Engineer: The target is a VapC45 PIN like domain-containing protein: MTGLHFFVDRSLGRRQVPDLLRADGWDLATLAEHYGIPADEDVTDVEWLRLAGQHAWPVLMKDERIRYRSAERAALLEHGVRAFCLTSGNLTGREMAELFIGHRSAIWDQAAGAGAALFAVSRTALRQVDLND
The starting design is an 81-residue minibinder: MSEEERKVLARVEKMGSLDYPSMIRLGRYLIYLIKEGAVRDKEVMRAFLEAYEERLREHPDPKYREPAEEVARELRRLISQ

The predicted pose of the binder on its target:
């Protein structure tokens, strides 16, 4: 893989979202593809974020409560990870994919940015979330 | 010079201040831009690669060596075309 390569959290599902993103031209791997099934379900968020940092992979995830996940935010900082997180509830797989696709250019540009970062992805905005607290 | 090529040169000037994950991601994004035809000027590509490889030589980090070198190899290949 020679371009931007995203690591996709299991919170986005194993098939529909990854398939739709790949059809849109995204280069990615899922936790299931990396760790195998069902081992992917046992990996902690801190552990797979560390792995993503080691490979310099930006990450895609969904977590309505990411602002309250201090261990996960600390892992982003420690490992220099750039993360794009859906924070809306009750999304279908298609809706999740559409949110990422609707912001594709901004996400790809920000994925190439410097330092650790967390971006909340919503229908209307790609908004950086403060990692400090 | 295109907008993307100008942005690449600006990032070359800041290479020394990037952490390794950031430097690798930037190199991967440049590879993508080259393949899409958004960056065509080989002098821009060489300027990036020169700064990138200097960074690897002056501040090696074994944790990132393999992914960092993979980027350099691919850039050299693309420049040689």
């Amino acid at each position: 893989m020679t371009g931007l390569h995203f690591f996709v959290d299991r919170s986005l599902g194993r098939r529909q979202v990854p398939d739709l993103l790949r059809a849109d031209g995204w280069d990615l791997a899922t936790l299931a593809e990396h760790y195998g099934i069902p081992a992917d379900e046992d990996v902690t968020d801190v552990e797979w974020l560390r792995l993503a940092g080691q490979h310099a992979w930006p990450v895609l995830m969904k977590d309505e409560r990411i602002r309250y996940r201090s261990a996960e935010r600390a892992a982003l900082l420690e490992h220099g990870v750039r993360a794009f997180c859906l924070t809306s509830g009750n999304l279908t797989g298609r809706e999740m994919a559409e949110l990422f696709i609707g912001h594709r250019s901004a996400i790809w540009d920000q994925a190439a940015g410097a330092g650790a970062a967390l971006f909340a992805v919503s229908r209307t905005a790609l908004r950086q979330v403060d990692l400090n607290d | 010079m295109s907008e993307e090529e100008r942005k690449v040169l600006a990032r070359v000037e800041k290479m020394g201040s990037l952490d390794y994950p950031s430097m690798i991601r930037l190199g991967r994004y440049l590879i993508y831009l080259i393949k899409e035809g958004a960056v065509r000027d080989k002098e821009v590509m060489r300027a990036f690669l020169e700064a990138y490889e200097e960074r690897l030589r002056e501040h090696p980090d074994p944790k990132y060596r393999e992914p960092a070198e993979e980027v350099a190899r691919e850039l050299r290949r693309l420049i040689s075309q």
How does it sit?

Analyst: Structures and binding effects alike are computed estimates here, not measurements. The binder's helix 2 lies against the target. Its P21 and I24 rest on target A56, while S22, R25 and R28 hydrogen-bond to the target's backbone. Further along, Y29 meets target L4 and A112, Y32 meets target W108, and I31 and K35 reach target T2. Outside that helix, binder Y64 touches target Q54, and E74 touches target T2.

Engineer: Binder D41, in a loop, has no stable contact with the target. What would you expect from D to N at position 41?

Analyst: Probably nothing; predicted binding is about the same. Asparagine makes no lasting contact either, so the charge seems unimportant. The starting design remains the incumbent, the best so far.

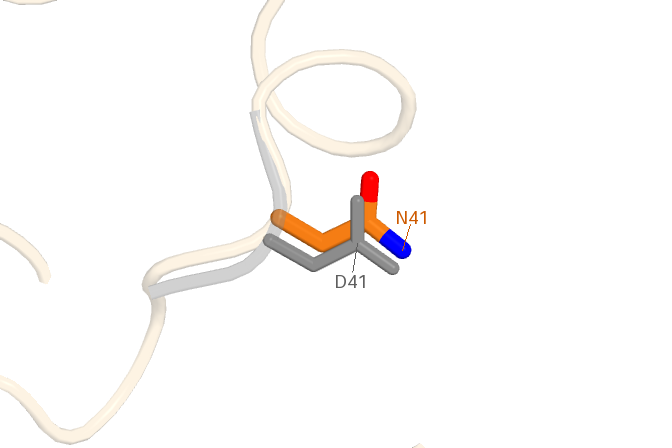
D to N at position 41, with the old side chain gray and the new one orange; target residues, blue in close-ups, are too distant to appear. Dashes in these pictures mark polar contacts in a single prediction; only those that persist from model to model count as bonds in the text.

Engineer: R11, in helix 1, grazes target D109 and A112. Claim: R to E at position 11 beats the incumbent. Agree or disagree?

Analyst: Disagree; it is predicted to bind far worse, with no reliable placement on the target. A negative charge near target D109 plausibly turns attraction into repulsion.

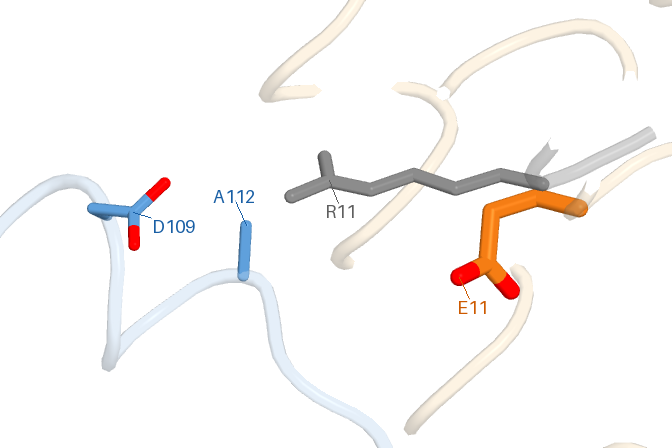
R to E at position 11, beside target D109 and A112.

Engineer: One candidate combines L to F at position 18, R to T at position 28 and E to D at position 70. L18 and E70 skim target A114 and M1 respectively; R28 lies against target G3 and hydrogen-bonds to the backbone of target H55 and A56. Harmful or helpful?

Analyst: Very harmful, by prediction, and no convincing complex forms. Threonine is probably too short for arginine's hydrogen bonds, but the three substitutions cannot be judged separately.

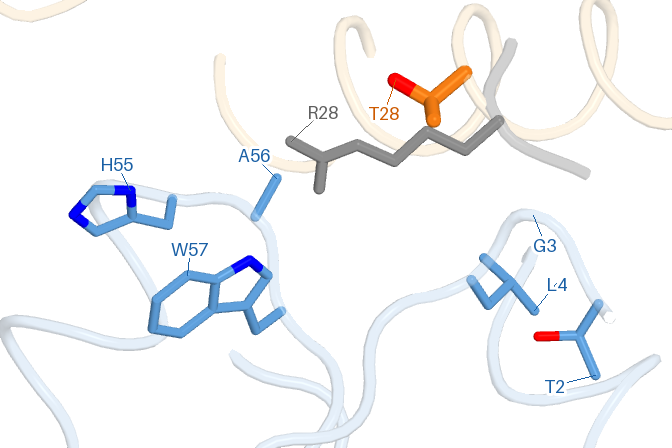
R to T at position 28, with target G3, H55 and A56.

Engineer: Take R to L at position 25, Y to F at position 29 and E to D at position 74. R25 bonds to the backbone of target G80, A111, G113 and G115, Y29 touches target L4 and A112, and E74 meets target T2. Should I expect a boost?

Analyst: No, expect a steep decline, with no dependable bound position. Leucine's side chain cannot make those hydrogen bonds, a likely cause, though the other substitutions may contribute.

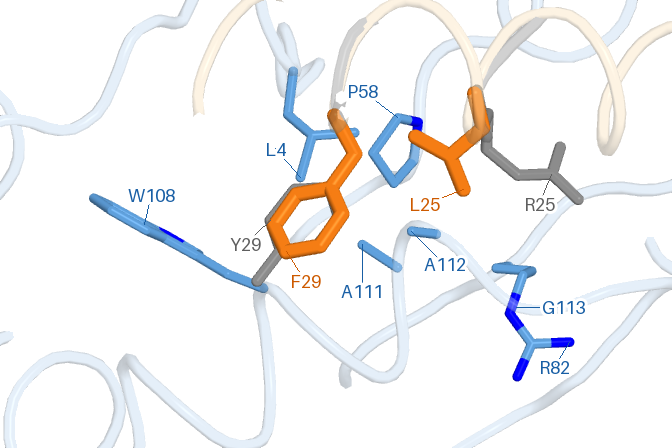
R to L at position 25 and Y to F at position 29, laid onto the earlier pose near target L4, R82 and A112.

Engineer: H59 sits in a binder loop without lasting target contact. H to N at position 59: good idea or bad?

Analyst: Bad idea; predicted binding drops sharply, and the binder's placement becomes uncertain. The contacts don't explain this.

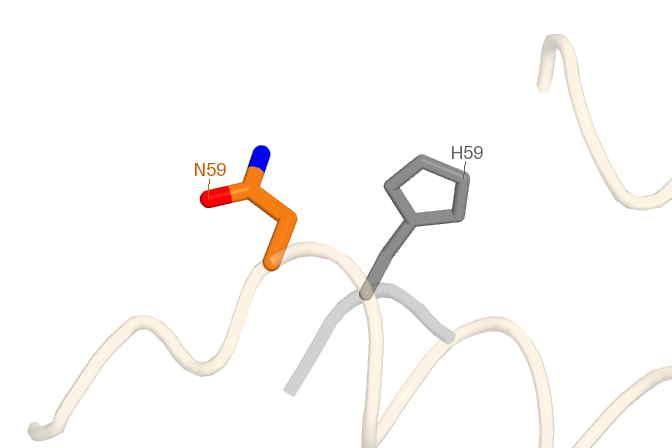
H to N at position 59, with no target residue close enough to draw.

Engineer: L26, in helix 2, only brushes target A112. What would L to F at position 26 do, if anything?

Analyst: Strengthen predicted binding greatly, making this candidate the incumbent. Phenylalanine also only brushes A112, but binder K7 gains a salt bridge with target D109, while K35 loses its hydrogen bond to target T2. The larger ring may act indirectly, adjusting how the helices sit.

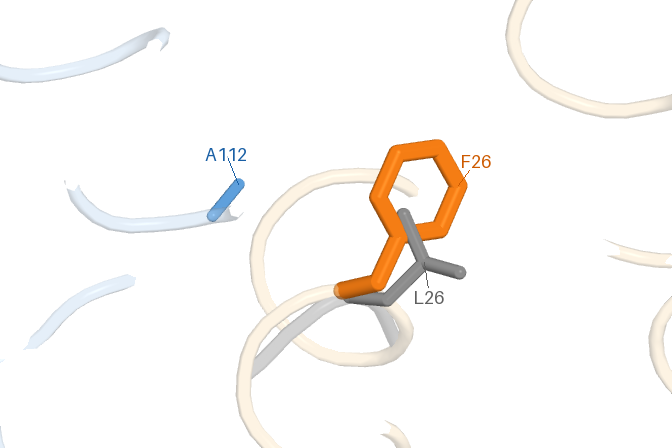
L to F at position 26, next to target A112.

Engineer: K35, in helix 2, now scarcely reaches target M1 and T2. Claim: K to R at position 35 makes a better binder. Agree?

Analyst: Disagree; it is predicted to bind worse. Arginine adds hydrogen bonds to target T2, including its backbone, but binder Y29 loses its packing against target W108. That loss may outweigh the new bonds.

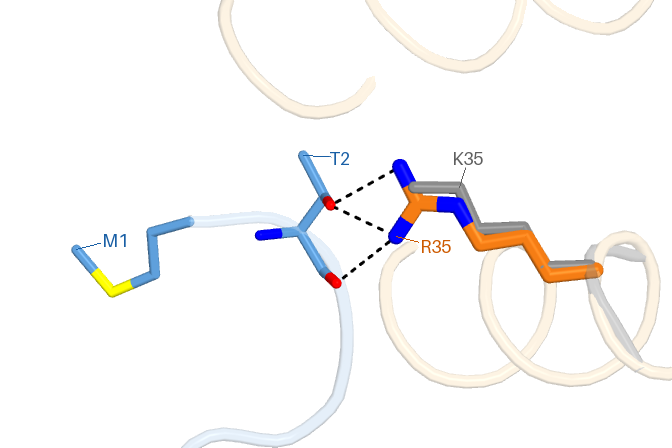
K to R at position 35, with target M1 and T2.

Engineer: Suppose K to R at position 35 comes with I to V at position 31 and P to L at position 67. I31 rests on target T2, and P67, in helix 4, grazes target Q54. Harmful or helpful?

Analyst: Helpful in the prediction, and all three join the incumbent. R35 lies against target M1 and bonds to the backbone of target T2, V31 eases off T2, and L67 settles against target H55. Leucine offers more nonpolar surface and generally suits a helix better than proline. Since arginine alone hurts, the gain presumably needs one or both companions, but neither is isolated.

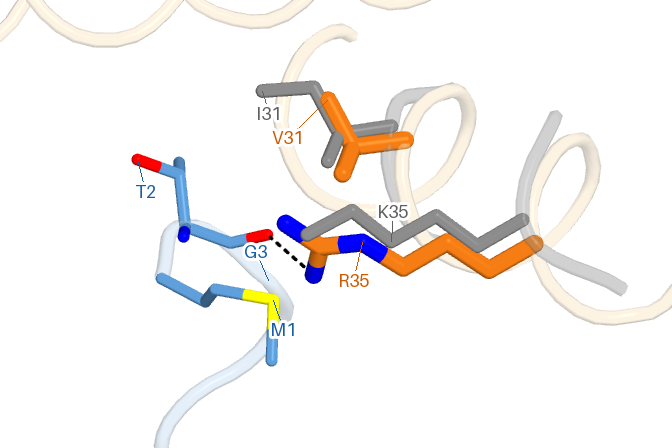
K to R at position 35 and I to V at position 31, near target M1, T2 and G3.

Engineer: In this incumbent, F26 sits snugly against target A112. Should I expect F to T at position 26 to boost binding?

Analyst: No, expect a decline. Threonine hardly reaches A112. With phenylalanine ahead of both leucine and threonine, the position seems to favor a large hydrophobic side chain.

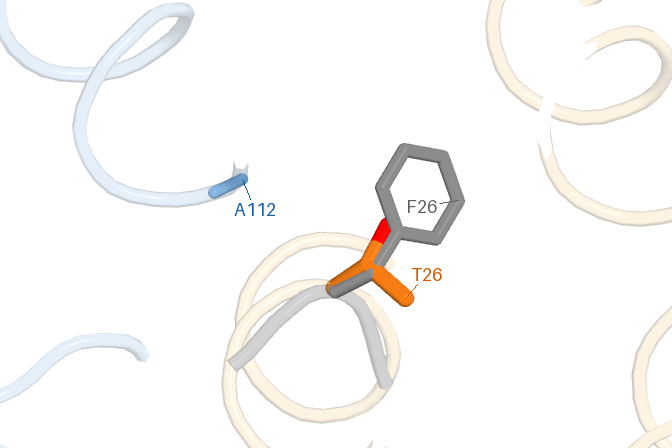
F to T at position 26, beside target A112.

Engineer: Binder loop residue K63 makes no persistent contact. K to P at position 63: good idea or bad?

Analyst: Neither, really; predicted binding holds steady and the incumbent stays. Proline meets target Q54 and binder V71 meets target T2, but binder Y64 loses its hydrogen bond to the backbone of target G53. The changes may cancel.

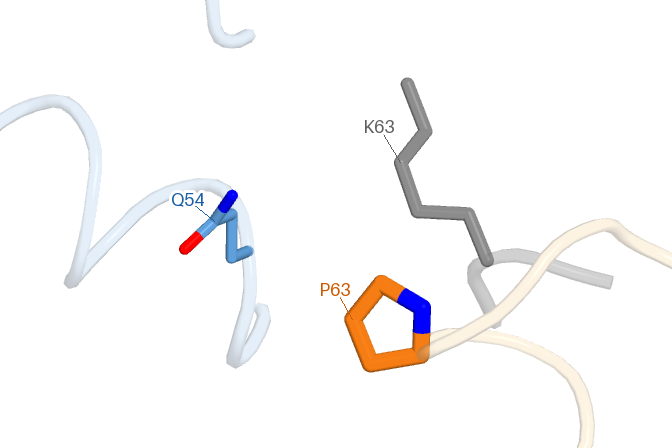
K to P at position 63, with target Q54.

Engineer: Y29, in helix 2, nestles among target L4, W108, D109 and A112. What do you expect from Y to V at position 29?

Analyst: I expect much weaker binding. Valine keeps only target L4. Binder R25 and F26 pick up some packing, but the K7 salt bridge disappears, as do hydrogen bonds from R11 to target A112 and from R25 to target G115. The broad ring probably seats the binder so that these other contacts can form.

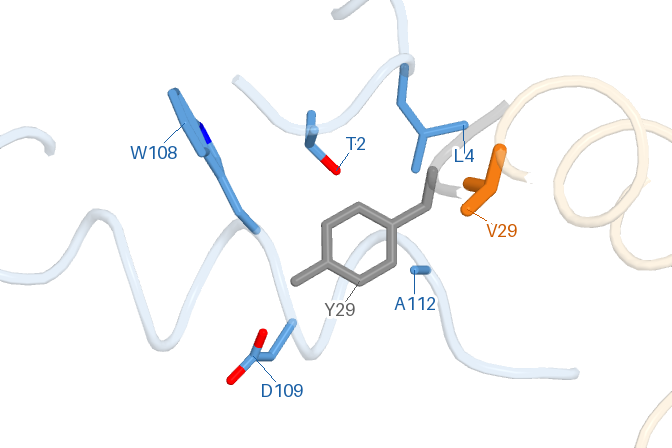
Y to V at position 29, among target L4, W108, D109 and A112.

Engineer: R28 still touches target G3 and bonds to the backbone of target H55 and A56. Claim: R to P at position 28 improves on the incumbent. Agree or disagree?

Analyst: Disagree; modelled binding is far worse, and no trustworthy arrangement emerges. Proline cannot donate those hydrogen bonds and may also distort helix 2, so the loss could have either cause.

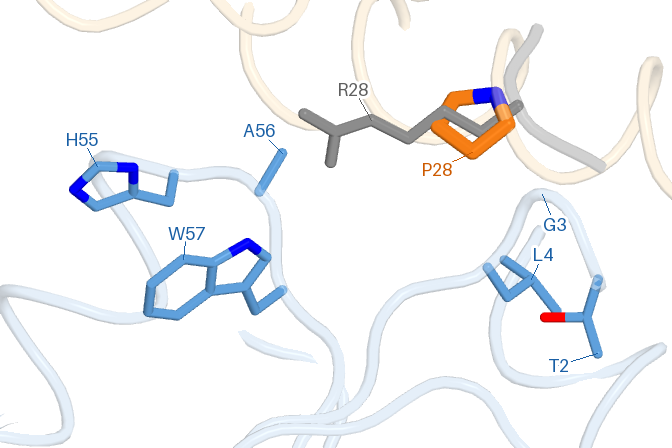
R to P at position 28, near target G3, H55 and A56.

Engineer: K7, in helix 1, forms that salt bridge with target D109. Is K to Y at position 7 harmful or helpful?

Analyst: Predicted to be very harmful. Tyrosine merely skims D109 and has no charge to pair with it. Together with the result at position 11, this suggests that helix 1 needs positive charge facing that aspartate.

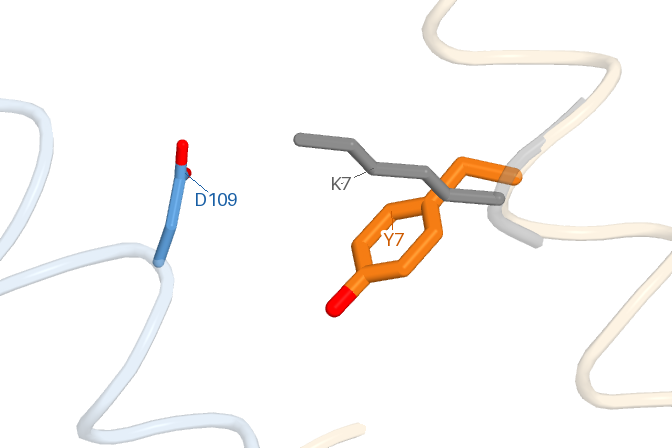
K to Y at position 7, beside target D109.

Engineer: R25 rests against target A56 and R82 as well as making its backbone bonds. Should I expect a boost from R to L at position 25 alone?

Analyst: No, expect a large decline; this substitution by itself leaves the binder without a credible pose. Arginine can donate hydrogen bonds to several backbone carbonyls at once, which apparently outweighs sitting near the like charge of target R82.

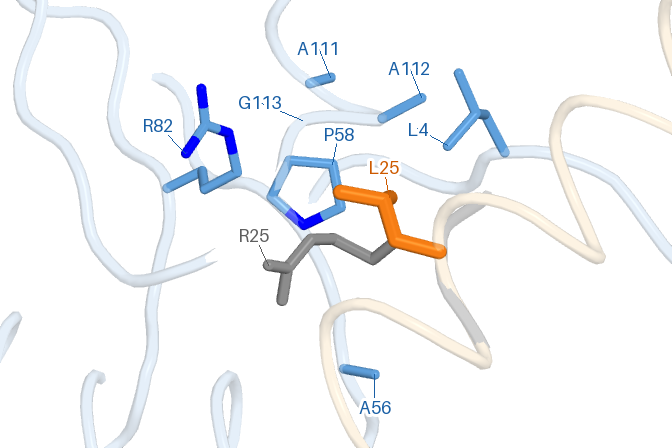
R to L at position 25, laid onto the earlier pose near target A56, R82, A111 and G113.

Engineer: Consider Y to D at position 20, Y to F at position 64 and L to Q at position 67. Y20, in helix 2, has no stable contact, Y64 bonds to target G53 and touches target Q54, and L67 rests on target H55. Good idea or bad?

Analyst: Bad idea; computed binding drops. Neither D20 nor F64 holds a contact, while Q67 keeps target H55 and adds a bond to the backbone of target Q54. Replacing a nonpolar leucine or introducing a negative charge could be costly, but no single cause stands out.

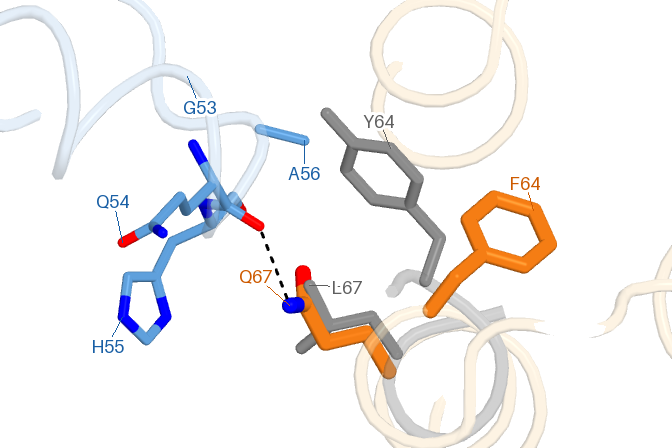
L to Q at position 67 and Y to F at position 64, with target G53, Q54 and H55.

Engineer: What would you expect from Y to S at position 64 alone, given that loop tyrosine's contacts with target G53 and Q54?

Analyst: Probably no change in predicted binding, so the incumbent stays. Serine loses both contacts, while binder K63 comes to rest on target H55, perhaps compensating. Those tyrosine contacts look dispensable, which hints that losing them is not enough to explain the previous candidate.

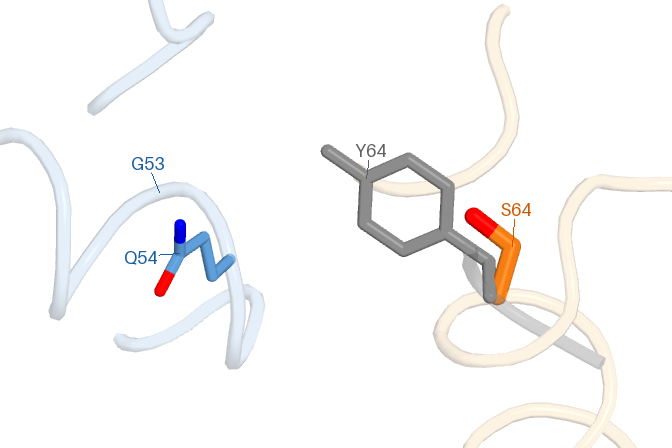
Y to S at position 64, near target G53 and Q54.

Engineer: Y32, in helix 2, now hydrogen-bonds to target R104 and leans on target W108. Claim: Y to Q at position 32 makes a better binder. Agree or disagree?

Analyst: Agree, it is predicted to bind better and becomes the incumbent. Glutamine keeps the W108 contact and trades the R104 bond for one to the backbone of target L4. Its flexible amide may fit that backbone better than a rigid ring does.

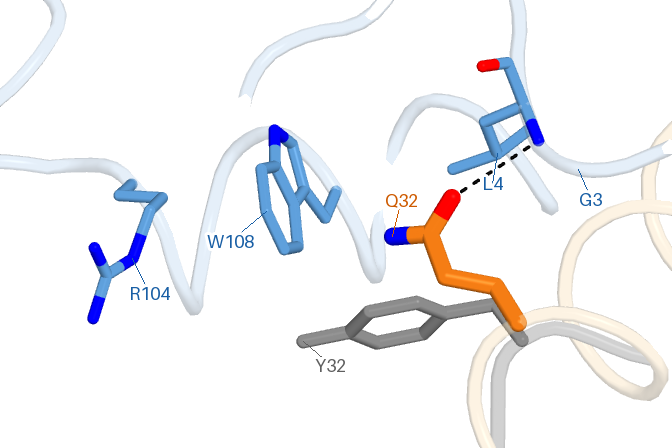
Y to Q at position 32, with target L4, R104 and W108.

Engineer: Which design is best overall?

Analyst: That one, predicted to bind far better than the start: MSEEERKVLARVEKMGSLDYPSMIRFGRYLVQLIREGAVRDKEVMRAFLEAYEERLREHPDPKYRELAEEVARELRRLISQ
It carries L to F at position 26, I to V at position 31, Y to Q at position 32, K to R at position 35 and P to L at position 67. Its interface is modelled with confidence.

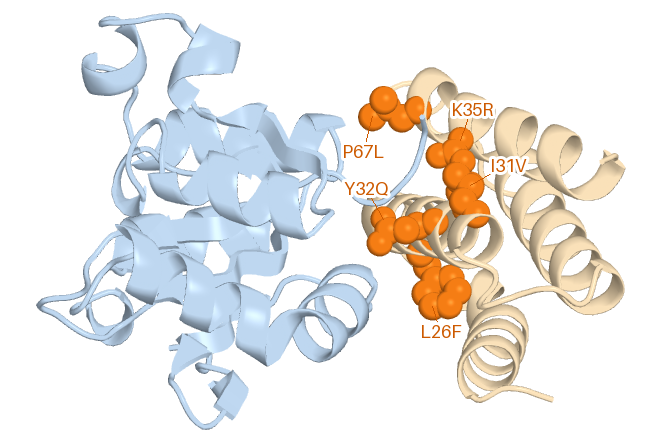
The final complex, with the target pale blue, the binder pale orange and side chains that differ from the start as orange spheres.

Engineer: What does this target want from a binder?

Analyst: The predictions favor a helix whose long polar side chains hydrogen-bond to the backbone of the target's loops: arginine at binder positions 25 and 28, and glutamine at 32. Between them they favor aromatic bulk, with F26 against target A112 and Y29 spanning target L4, W108, D109 and A112. On helix 1, they prefer positive K7 and R11 near target D109. Binder V31, R35 and L67 are supported only as a set, while positions 41, 63 and 64 tolerate the single substitutions tried.

They disfavor removing or reversing those helix 1 charges, shrinking F26 or Y29, and putting leucine at 25 or proline at 28. They also favor keeping binder H59, despite its lack of stable contact, and caution against gaining hydrogen bonds at the edge of the interface at the expense of Y29's packing.